# Design review: a minibinder for a Kalanchoe X8 domain protein

The target is an X8 domain-containing protein from Kalanchoe fedtschenkoi.

Target sequence: MAFHQKMSACSAMLIMMMMMLSIETSAARSYDSQQKVPCWCVALATADDTQLQAGIDYACAHTDCRDIQAGGLCLDPDNVQWHASFAYNSYIAVKQTPSDCYFNGTAGITTKNPSHGSCHFLNFLCTPAH

Starting binder: QKPAFMSPDEMFFQELFLILLQEGSISDETYEKAKKEFPPMSEKEAKAILKHAERKYERLLARNQ

This is the structural model for those sequences.
Amino acid sequence: MAFHQKMSACSAMLIMMMMMLSIETSAARSYDSQQKVPCWCVALATADDTQLQAGIDYACAHTDCRDIQAGGLCLDPDNVQWHASFAYNSYIAVKQTPSDCYFNGTAGITTKNPSHGSCHFLNFLCTPAH
Amino acid sequence: QKPAFMSPDEMFFQELFLILLQEGSISDETYEKAKKEFPPMSEKEAKAILKHAERKYERLLARNQ
Repeated sequence: MAFHQKMSACSAMLIMMMMMLSIETSAARSYDSQQKVPCWCVALATADDTQLQAGIDYACAHTDCRDIQAGGLCLDPDNVQWHASFAYNSYIAVKQTPSDCYFNGTAGITTKNPSHGSCHFLNFLCTPAH
Repeated sequence: QKPAFMSPDEMFFQELFLILLQEGSISDETYEKAKKEFPPMSEKEAKAILKHAERKYERLLARNQ
């Protein structure tokens, strides 16, 4: 009788400690299991052409933009909206910095793959807004 | 300053505009497939978004001539 009660008190403390450890472990694991999906950074349709050209210049100073130049697989369709989308996405996908998909308010994140024909946009992972 | 995530309506608009950039037009089939990937919206709202995307694309075509 006394032996069982002493073990019960010690076991209750250990069980409480183990339960607290299990709660912390479960919470951490749930937090780490956030779902991420393929994302791309594209130029917004509402963006001004002058701002888009400035954004292209900035992005292309930091990543390879030969694909939107003469002979490039992403030159066509030949417009600033398309070229900015490629340049922005190349910058973000290479650096893996989704929070930088802004380009002075001219960019947005999409979950639709903008690749077309032989023009390939690299993806990055992001958590979609709900 | 961090980017604001687009609302579902803004994302739908942007997706339709991207299809227009790629393909030059949106078929009824393509429109319905795109619409299904977004939270439910009224047909009136979805068609207004499509019309807005088409107007932006037409202005882009005019600038590139």

All structures and outcomes here are computed predictions, and none has been confirmed by experiment.

## The first helix and its surroundings

The first variant changes binder Glu15 to Lys and Gln22 to Met. Glu15 lies against target Lys112, while Gln22 touches target Trp82 and His116 and makes hydrogen bonds at Pro114 and His116. Relative to the starting design, which serves as the template, predicted binding deteriorates. No reliable bound structure emerges. Lys15 would face another positive charge and Met22 lacks the amide for hydrogen bonding, so either edit could be responsible.

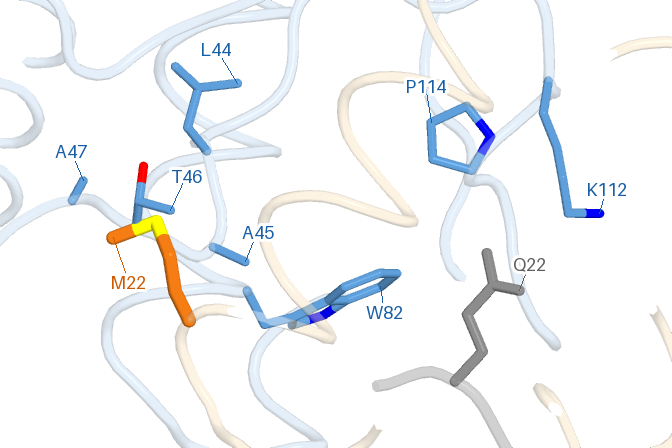
Gln22 to Met, laid onto the template's pose near target Trp82, Lys112 and Pro114, with the old side chain gray, the new one orange and target residues blue. These views use one predicted model apiece and draw its polar contacts as dashes; the text counts only contacts that most of the models share.

The next variant takes Met11 to Leu and Gln14 to Ile. Met11 only grazes target Ile109 and Thr111, whereas Gln14 touches target Val42 and Leu44 and hydrogen bonds to the backbone of Ala43 and Ala45. Think of this pair as a predicted downgrade to binding. The binder's placement becomes uncertain. Isoleucine cannot satisfy those backbone groups, which makes it the likelier cause, though Leu11 may contribute.

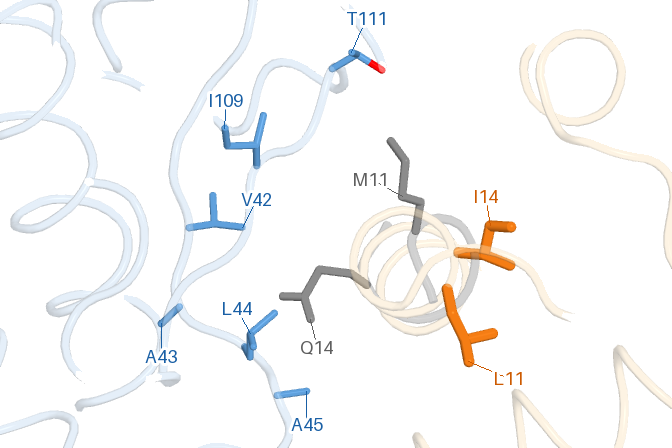
Gln14 to Ile and Met11 to Leu, overlaid on the template's pose beside target Val42 to Ala45, Ile109 and Thr111.

Ile19 to Met comes with Arg63 to Asn. Ile19 has no consistent target contact, and Arg63, in the third helix, forms a salt bridge with target Asp49. The calculations indicate that these edits disfavor complex formation. They yield no dependable pose, plausibly because the short, neutral asparagine cannot replace the salt bridge.

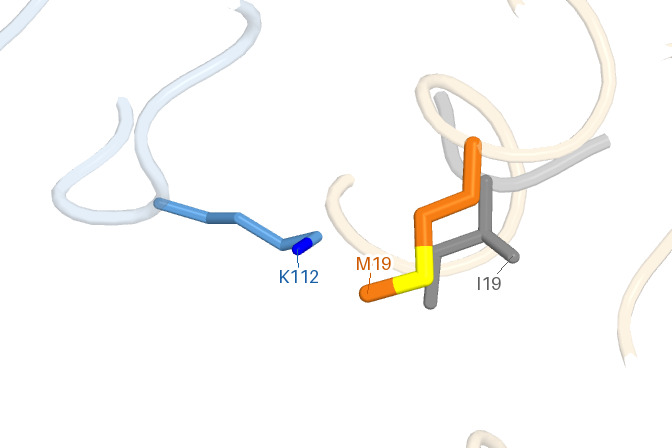
Ile19 to Met, overlaid on the template's pose with target Lys112.

## The N-terminal loop and the helical face

Ala4 to Phe alters a loop residue that has no regular contact with the target. Binding of this variant is predicted to be stronger than the template's, and it becomes the new template. The backbone of Phe4 hydrogen bonds to that of target Ile109, although binder Pro3 loses touch with target Cys101. Alanine has the same backbone groups, so the ring probably helps indirectly, settling near target Leu44 and Gly108 and holding the loop against the strand.

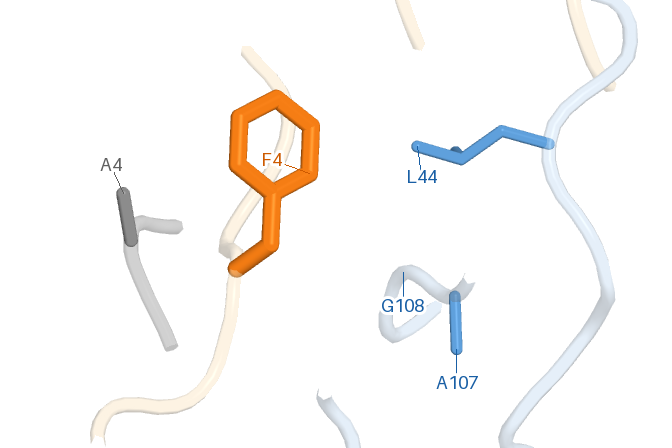
Ala4 to Phe, with target Leu44, Ala107 and Gly108.

Ser7 to Thr is paired with Phe17 to Leu. Ser7 makes no lasting target contact, while Phe17, on the first helix, rests against target Ala45 and Gln81. Relative to the template, predicted binding deteriorates sharply. The complex has no trustworthy structure. Leucine is still hydrophobic but may be too small to cover the same surface, and an effect of Thr7 on the start of the helix cannot be excluded.

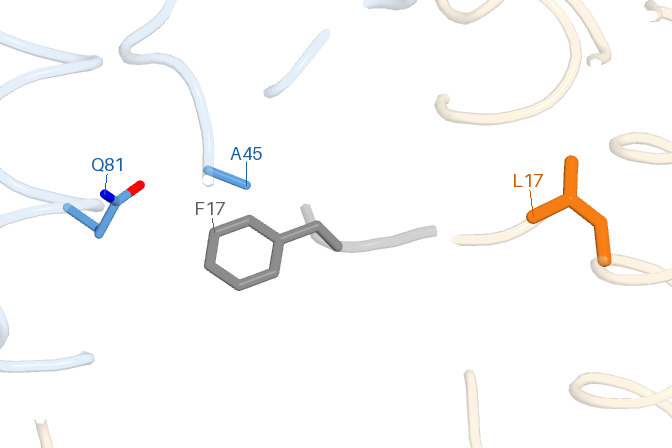
Phe17 to Leu, overlaid on the template's pose with target Ala45 and Gln81.

Another variant changes Phe5 to Tyr and Leu21 to Gln. Phe5 contacts target Ile109 and Ala129, and Leu21 contacts target Gln81. The pair amounts to a downgrade in modelled binding. Tyr5 adds target Pro128 and Gln21 hydrogen bonds to target Asn79, but binder Gln14 leaves target Val42. The new hydrogen bond may not repay the loss of leucine's nonpolar contact, though the two edits are not separated here.

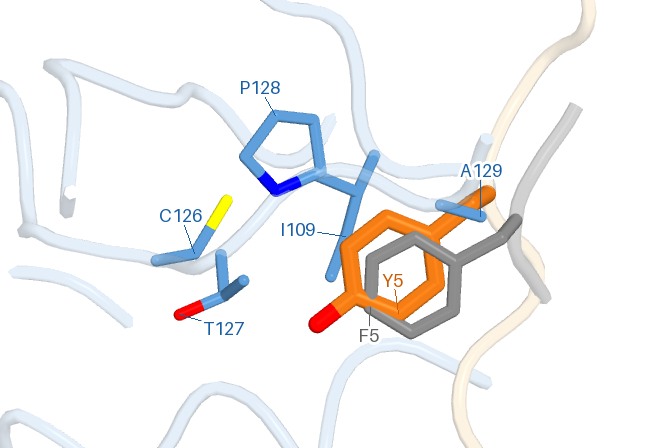
Phe5 to Tyr, with target Ile109 and Cys126 to Ala129.

Phe17 to Gln is combined with Leu60 to Lys. Phe17 covers target Ala45 and Gln81, and Leu60, in the third helix, brushes target Asn79 and Gln81. The calculations indicate that this combination strongly disfavors the complex. No convincing pose is found. Both variants that remove Phe17 fare badly, which suggests that its broad ring matters, although each carries a second edit.

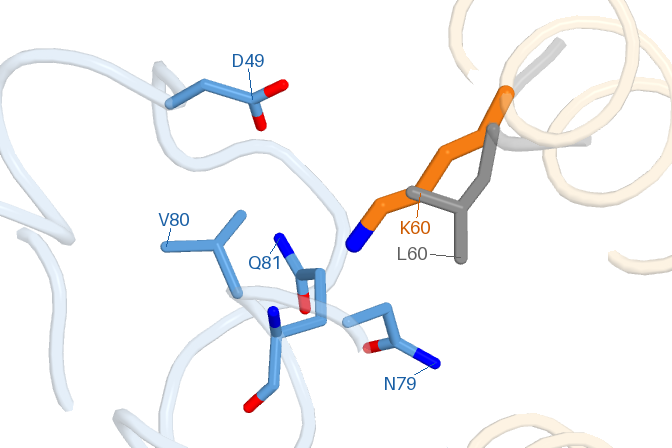
Leu60 to Lys, overlaid on the template's pose with target Asp49, Asn79, Val80 and Gln81.

Leu21 to Met, made alone, replaces a side chain lying against target Gln81. Its predicted binding is weaker than the template's. Met21 keeps Gln81 and reaches target Trp82, and contacts form elsewhere, including a backbone hydrogen bond from binder Met6 to target Ile109. However, binder Gln14 loses target Val42, and Gln22 loses its backbone bond to target His116. The longer, more flexible chain may seat the helix less well, but the contacts give no clear explanation.

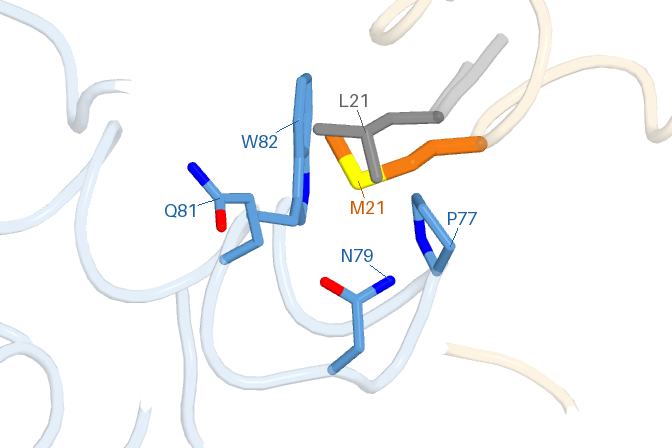
Leu21 to Met, with target Pro77, Asn79, Gln81 and Trp82.

Met11 to His changes a residue in light contact with target Thr110 and Thr111. Against the template, computed binding deteriorates. His11 only skims target Ile109. Binder Pro3 gains Ile109 and Lys56 bonds to the backbone of target Ala45, while Phe38 loses target Lys112. As with Leu11, a less adaptable side chain may fit this edge poorly, though such faint contacts say little.

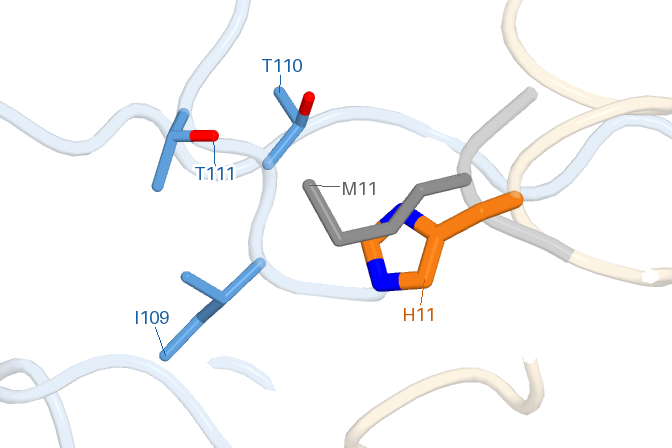
Met11 to His, with target Ile109, Thr110 and Thr111.

Glu15 to Met accompanies Gln22 to Ala. Glu15 sits by target Lys112, and Gln22 engages target Trp82, Pro114 and His116. Think of these edits as a large predicted downgrade. The binder has no well-defined position. Alanine gives up both reach and polarity at 22, and methionine removes a complementary charge at 15. Because both positions again change together, their effects cannot be told apart.

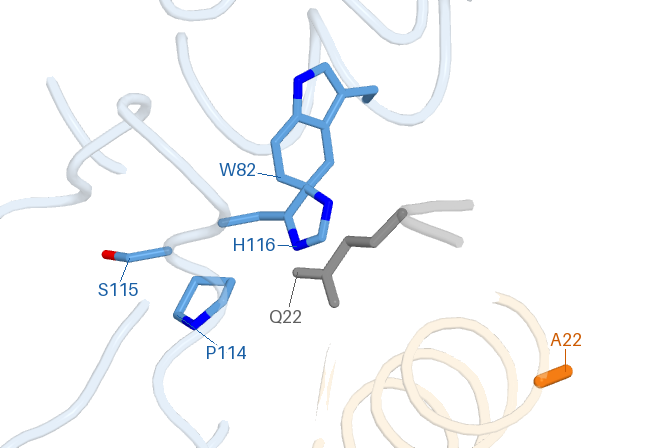
Gln22 to Ala, overlaid on the template's pose with target Trp82, Pro114, Ser115 and His116.

## The third helix

This variant takes binder Lys56 to Thr and Leu60 to Met. Lys56 is in marginal contact with target Ala45 and Thr46, as is Leu60 with target Asn79 and Gln81. The calculations indicate that the pair strongly favors complex formation, and both edits enter the template. Thr56 now rests on Ala45 and Met60 on Gln81. Binder Pro3, Met6 and Met11 also gain contacts, with Met6 pairing its backbone to target Ile109.

Binder Glu15 and Glu37 both let go of target Lys112, and Gln22 loses its backbone bond to target His116, so those interactions appear dispensable here. Replacing a long, charged lysine with compact threonine may let the helix sit closer, but neither edit can be credited alone.

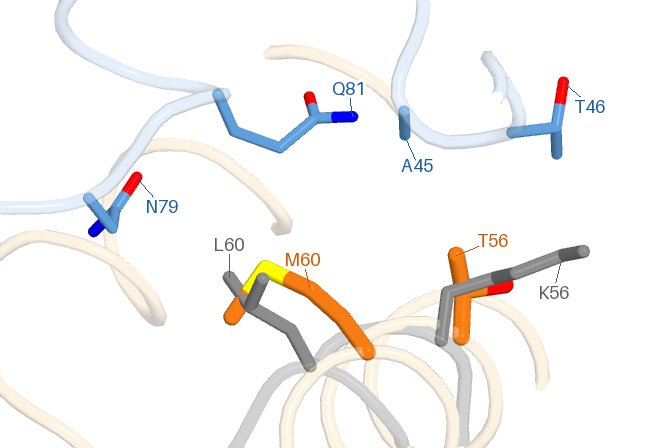
Lys56 to Thr and Leu60 to Met, with target Ala45, Thr46, Asn79 and Gln81.

## The target's C-terminal patch and the Trp82 surface

Phe5 to Tyr returns, this time with Ile26 to Val. Phe5 touches target Ile109 and Ala129, while Ile26 sits in a loop without stable target contact. Predicted binding is stronger than the template's, and both edits are kept. Tyr5 extends to target Cys126 and Pro128, and Val26 stays clear of the target. The wider coverage makes tyrosine the likelier contributor. Its earlier setback may therefore reflect Gln21, although the template has also changed since then.

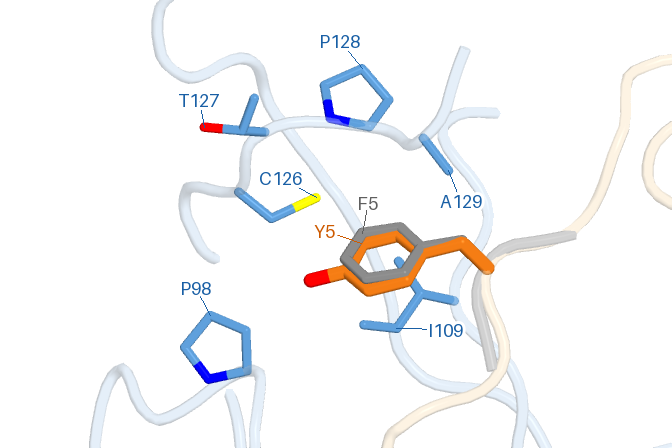
Phe5 to Tyr, with target Pro98, Ile109 and Cys126 to Ala129.

Tyr5 to Phe is joined by Leu18 to Lys. Tyr5 spans target Ile109, Cys126, Pro128 and Ala129, and Leu18 lies against target Trp82 and Pro114. Relative to the template, modelled binding deteriorates greatly. No credible complex results. Earlier templates dock with Phe5, so suspicion falls mainly on Lys18, which would put a charge against two largely nonpolar rings.

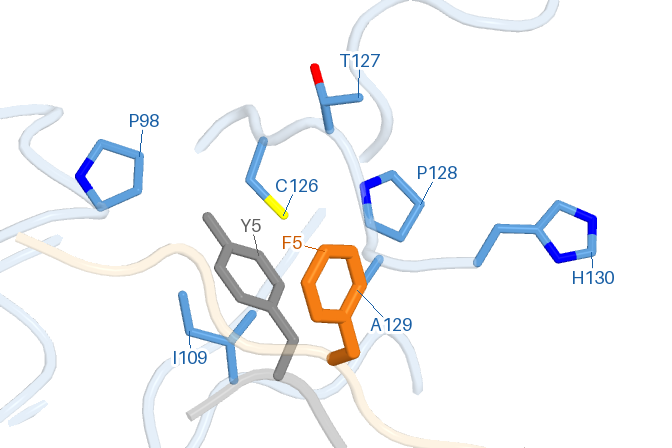
Tyr5 to Phe, overlaid on the template's pose with target Pro98, Ile109 and Cys126 to His130.

Phe4 to Asp and Tyr5 to Trp alter adjacent loop residues. Phe4 contacts target Leu44 and Gly108 and pairs its backbone with Ile109, while Tyr5 covers the patch from that residue to Ala129. This is a major predicted downgrade to binding. The pose is left unresolved. Aspartate would bring a charge to a nonpolar surface, and tryptophan may be too bulky for the neighboring site.

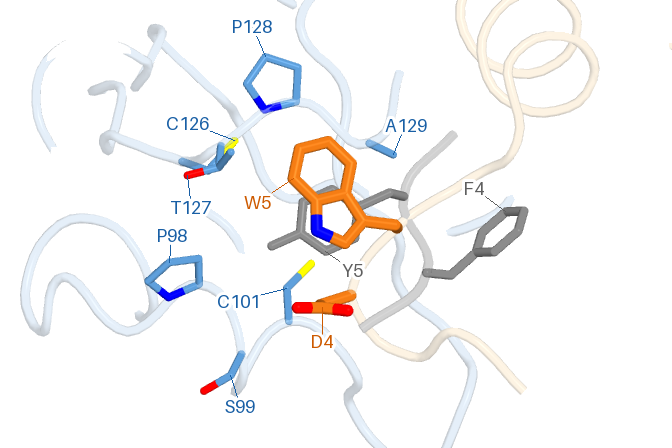
Tyr5 to Trp and Phe4 to Asp, overlaid on the template's pose with target Pro98, Ser99, Cys101 and Cys126 to Ala129.

Gln22 to His comes with Met60 to Asn. In this template, Gln22 touches target Pro77, Trp82 and His116 and hydrogen bonds to the last, while Met60 leans on target Gln81. The calculations indicate that these edits favor the complex, and both are carried forward. His22 keeps the same neighbors without the hydrogen bond, and Asn60 bonds to target Asn79.

Binder Gln14 regains its bond to the backbone of target Ala45 and Glu37 its salt bridge with target Lys112, while Leu21 leaves Gln81. A flat imidazole may suit the ring-rich site at 22, and a small amide the polar site at 60, but their shares are unknown.

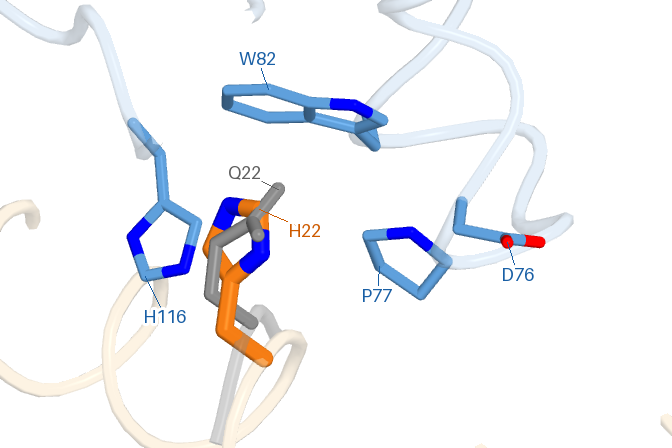
Gln22 to His, with target Asp76, Pro77, Trp82 and His116.

Tyr5 to Gln and His22 to Asn each replace a ring. Tyr5 covers target Ile109, Cys126, Pro128 and Ala129, and His22 meets target Pro77, Trp82 and His116. This variant's expected binding is weaker than the template's. Gln5 hydrogen bonds to the backbone of target Thr127 and Ala129 but gives up Cys126 and Pro128, and binder Met6 loses its side-chain contact with Ile109. Asn22 retains its neighbors, and binder Glu23 bonds to His116. The added hydrogen bonds apparently do not compensate for the lost ring surface.

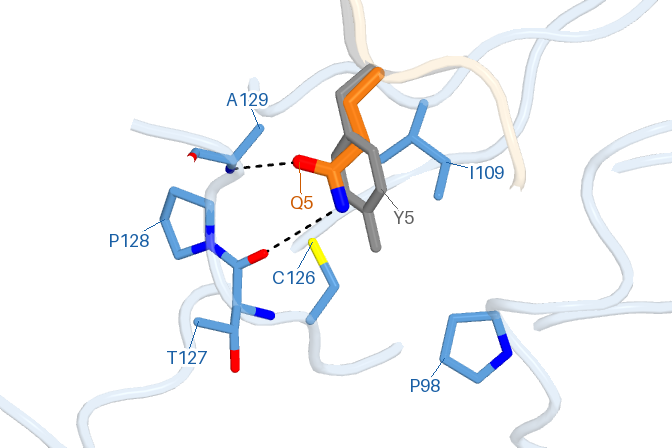
Tyr5 to Gln, with target Pro98, Ile109 and Cys126 to Ala129.

Leu18 to Ile reshapes the side chain facing target Trp82 and Pro114. Predicted binding is essentially unchanged, and the template keeps Leu18. Ile18 touches the same residues, while binder Asn60 switches from target Asn79 to the backbone of Ala45 and Gln14 loses its bond there. Size and hydrophobicity seem to matter more at 18 than branching.

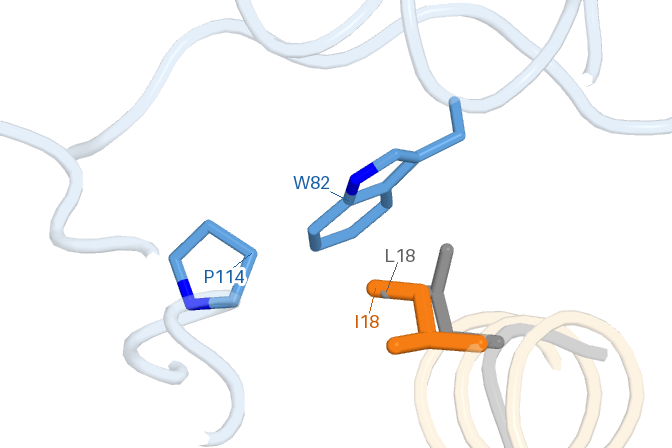
Leu18 to Ile, with target Trp82 and Pro114.

Tyr5 to Glu is made with Leu21 to His. Tyr5 occupies the patch around target Ile109 and Pro128, and Leu21 now rests against target Trp82. The pair is a steep downgrade in computed binding. No reliable pose remains. Both edits put polar groups on largely nonpolar surfaces, and desolvating the glutamate could be especially costly.

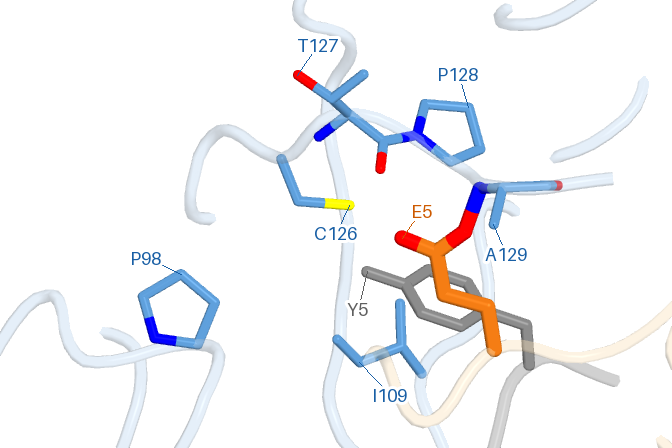
Tyr5 to Glu, overlaid on the template's pose with target Pro98, Ile109 and Cys126 to Ala129.

## The whole interface

The best design is the template reached with Gln22 to His and Met60 to Asn, which also carries Phe4, Tyr5, Val26 and Thr56. It is predicted to bind far better than the starting design, with a confidently modelled interface.

Final binder: QKPFYMSPDEMFFQELFLILLHEGSVSDETYEKAKKEFPPMSEKEAKAILKHAERTYERNLARNQ

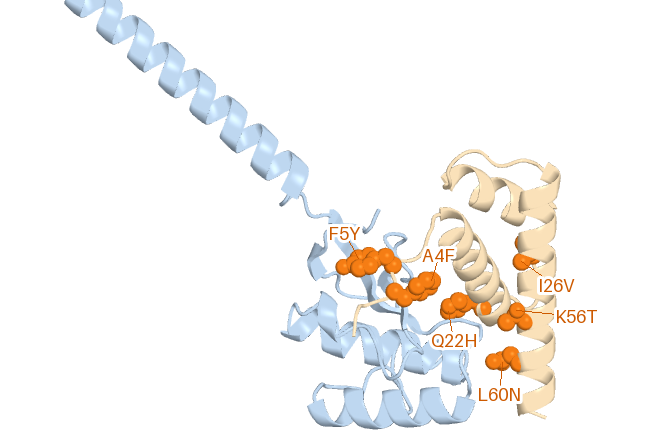
The final complex, with the target pale blue, the binder pale orange and side chains that differ from the start shown as orange spheres.

The predictions favor a binder whose N-terminal loop pairs with the target's strand at Ile109 through the backbones of Phe4 and Met6. They favor an aromatic ring at binder position 4, over target Leu44 and Gly108, and tyrosine at 5, reaching target Cys126, Pro128 and Ala129.

Along the first helix, they favor Gln14 for bonding to the backbone of target Ala43 and Ala45, and Phe17 for covering target Ala45 and Gln81. Around target Trp82, they favor leucine or isoleucine at 18, leucine at 21 and histidine at 22. Met11 is worth retaining despite its light contact. On the third helix, compact Thr56 and Asn60 suit target Ala45 and Asn79. Charges complement at the edges, with binder Arg63 by target Asp49 and binder Glu15 and Glu37 by target Lys112, though the latter contacts come and go.

The predictions argue against charges at binder positions 4, 5 and 18, polar residues at 21, nonpolar replacements at 14 and 22, and removal of the ring at 17. Most of these cautions rest on paired edits and are therefore inferences. Extra contacts alone are a poor guide, since several variants gain hydrogen bonds and are still predicted to bind less well.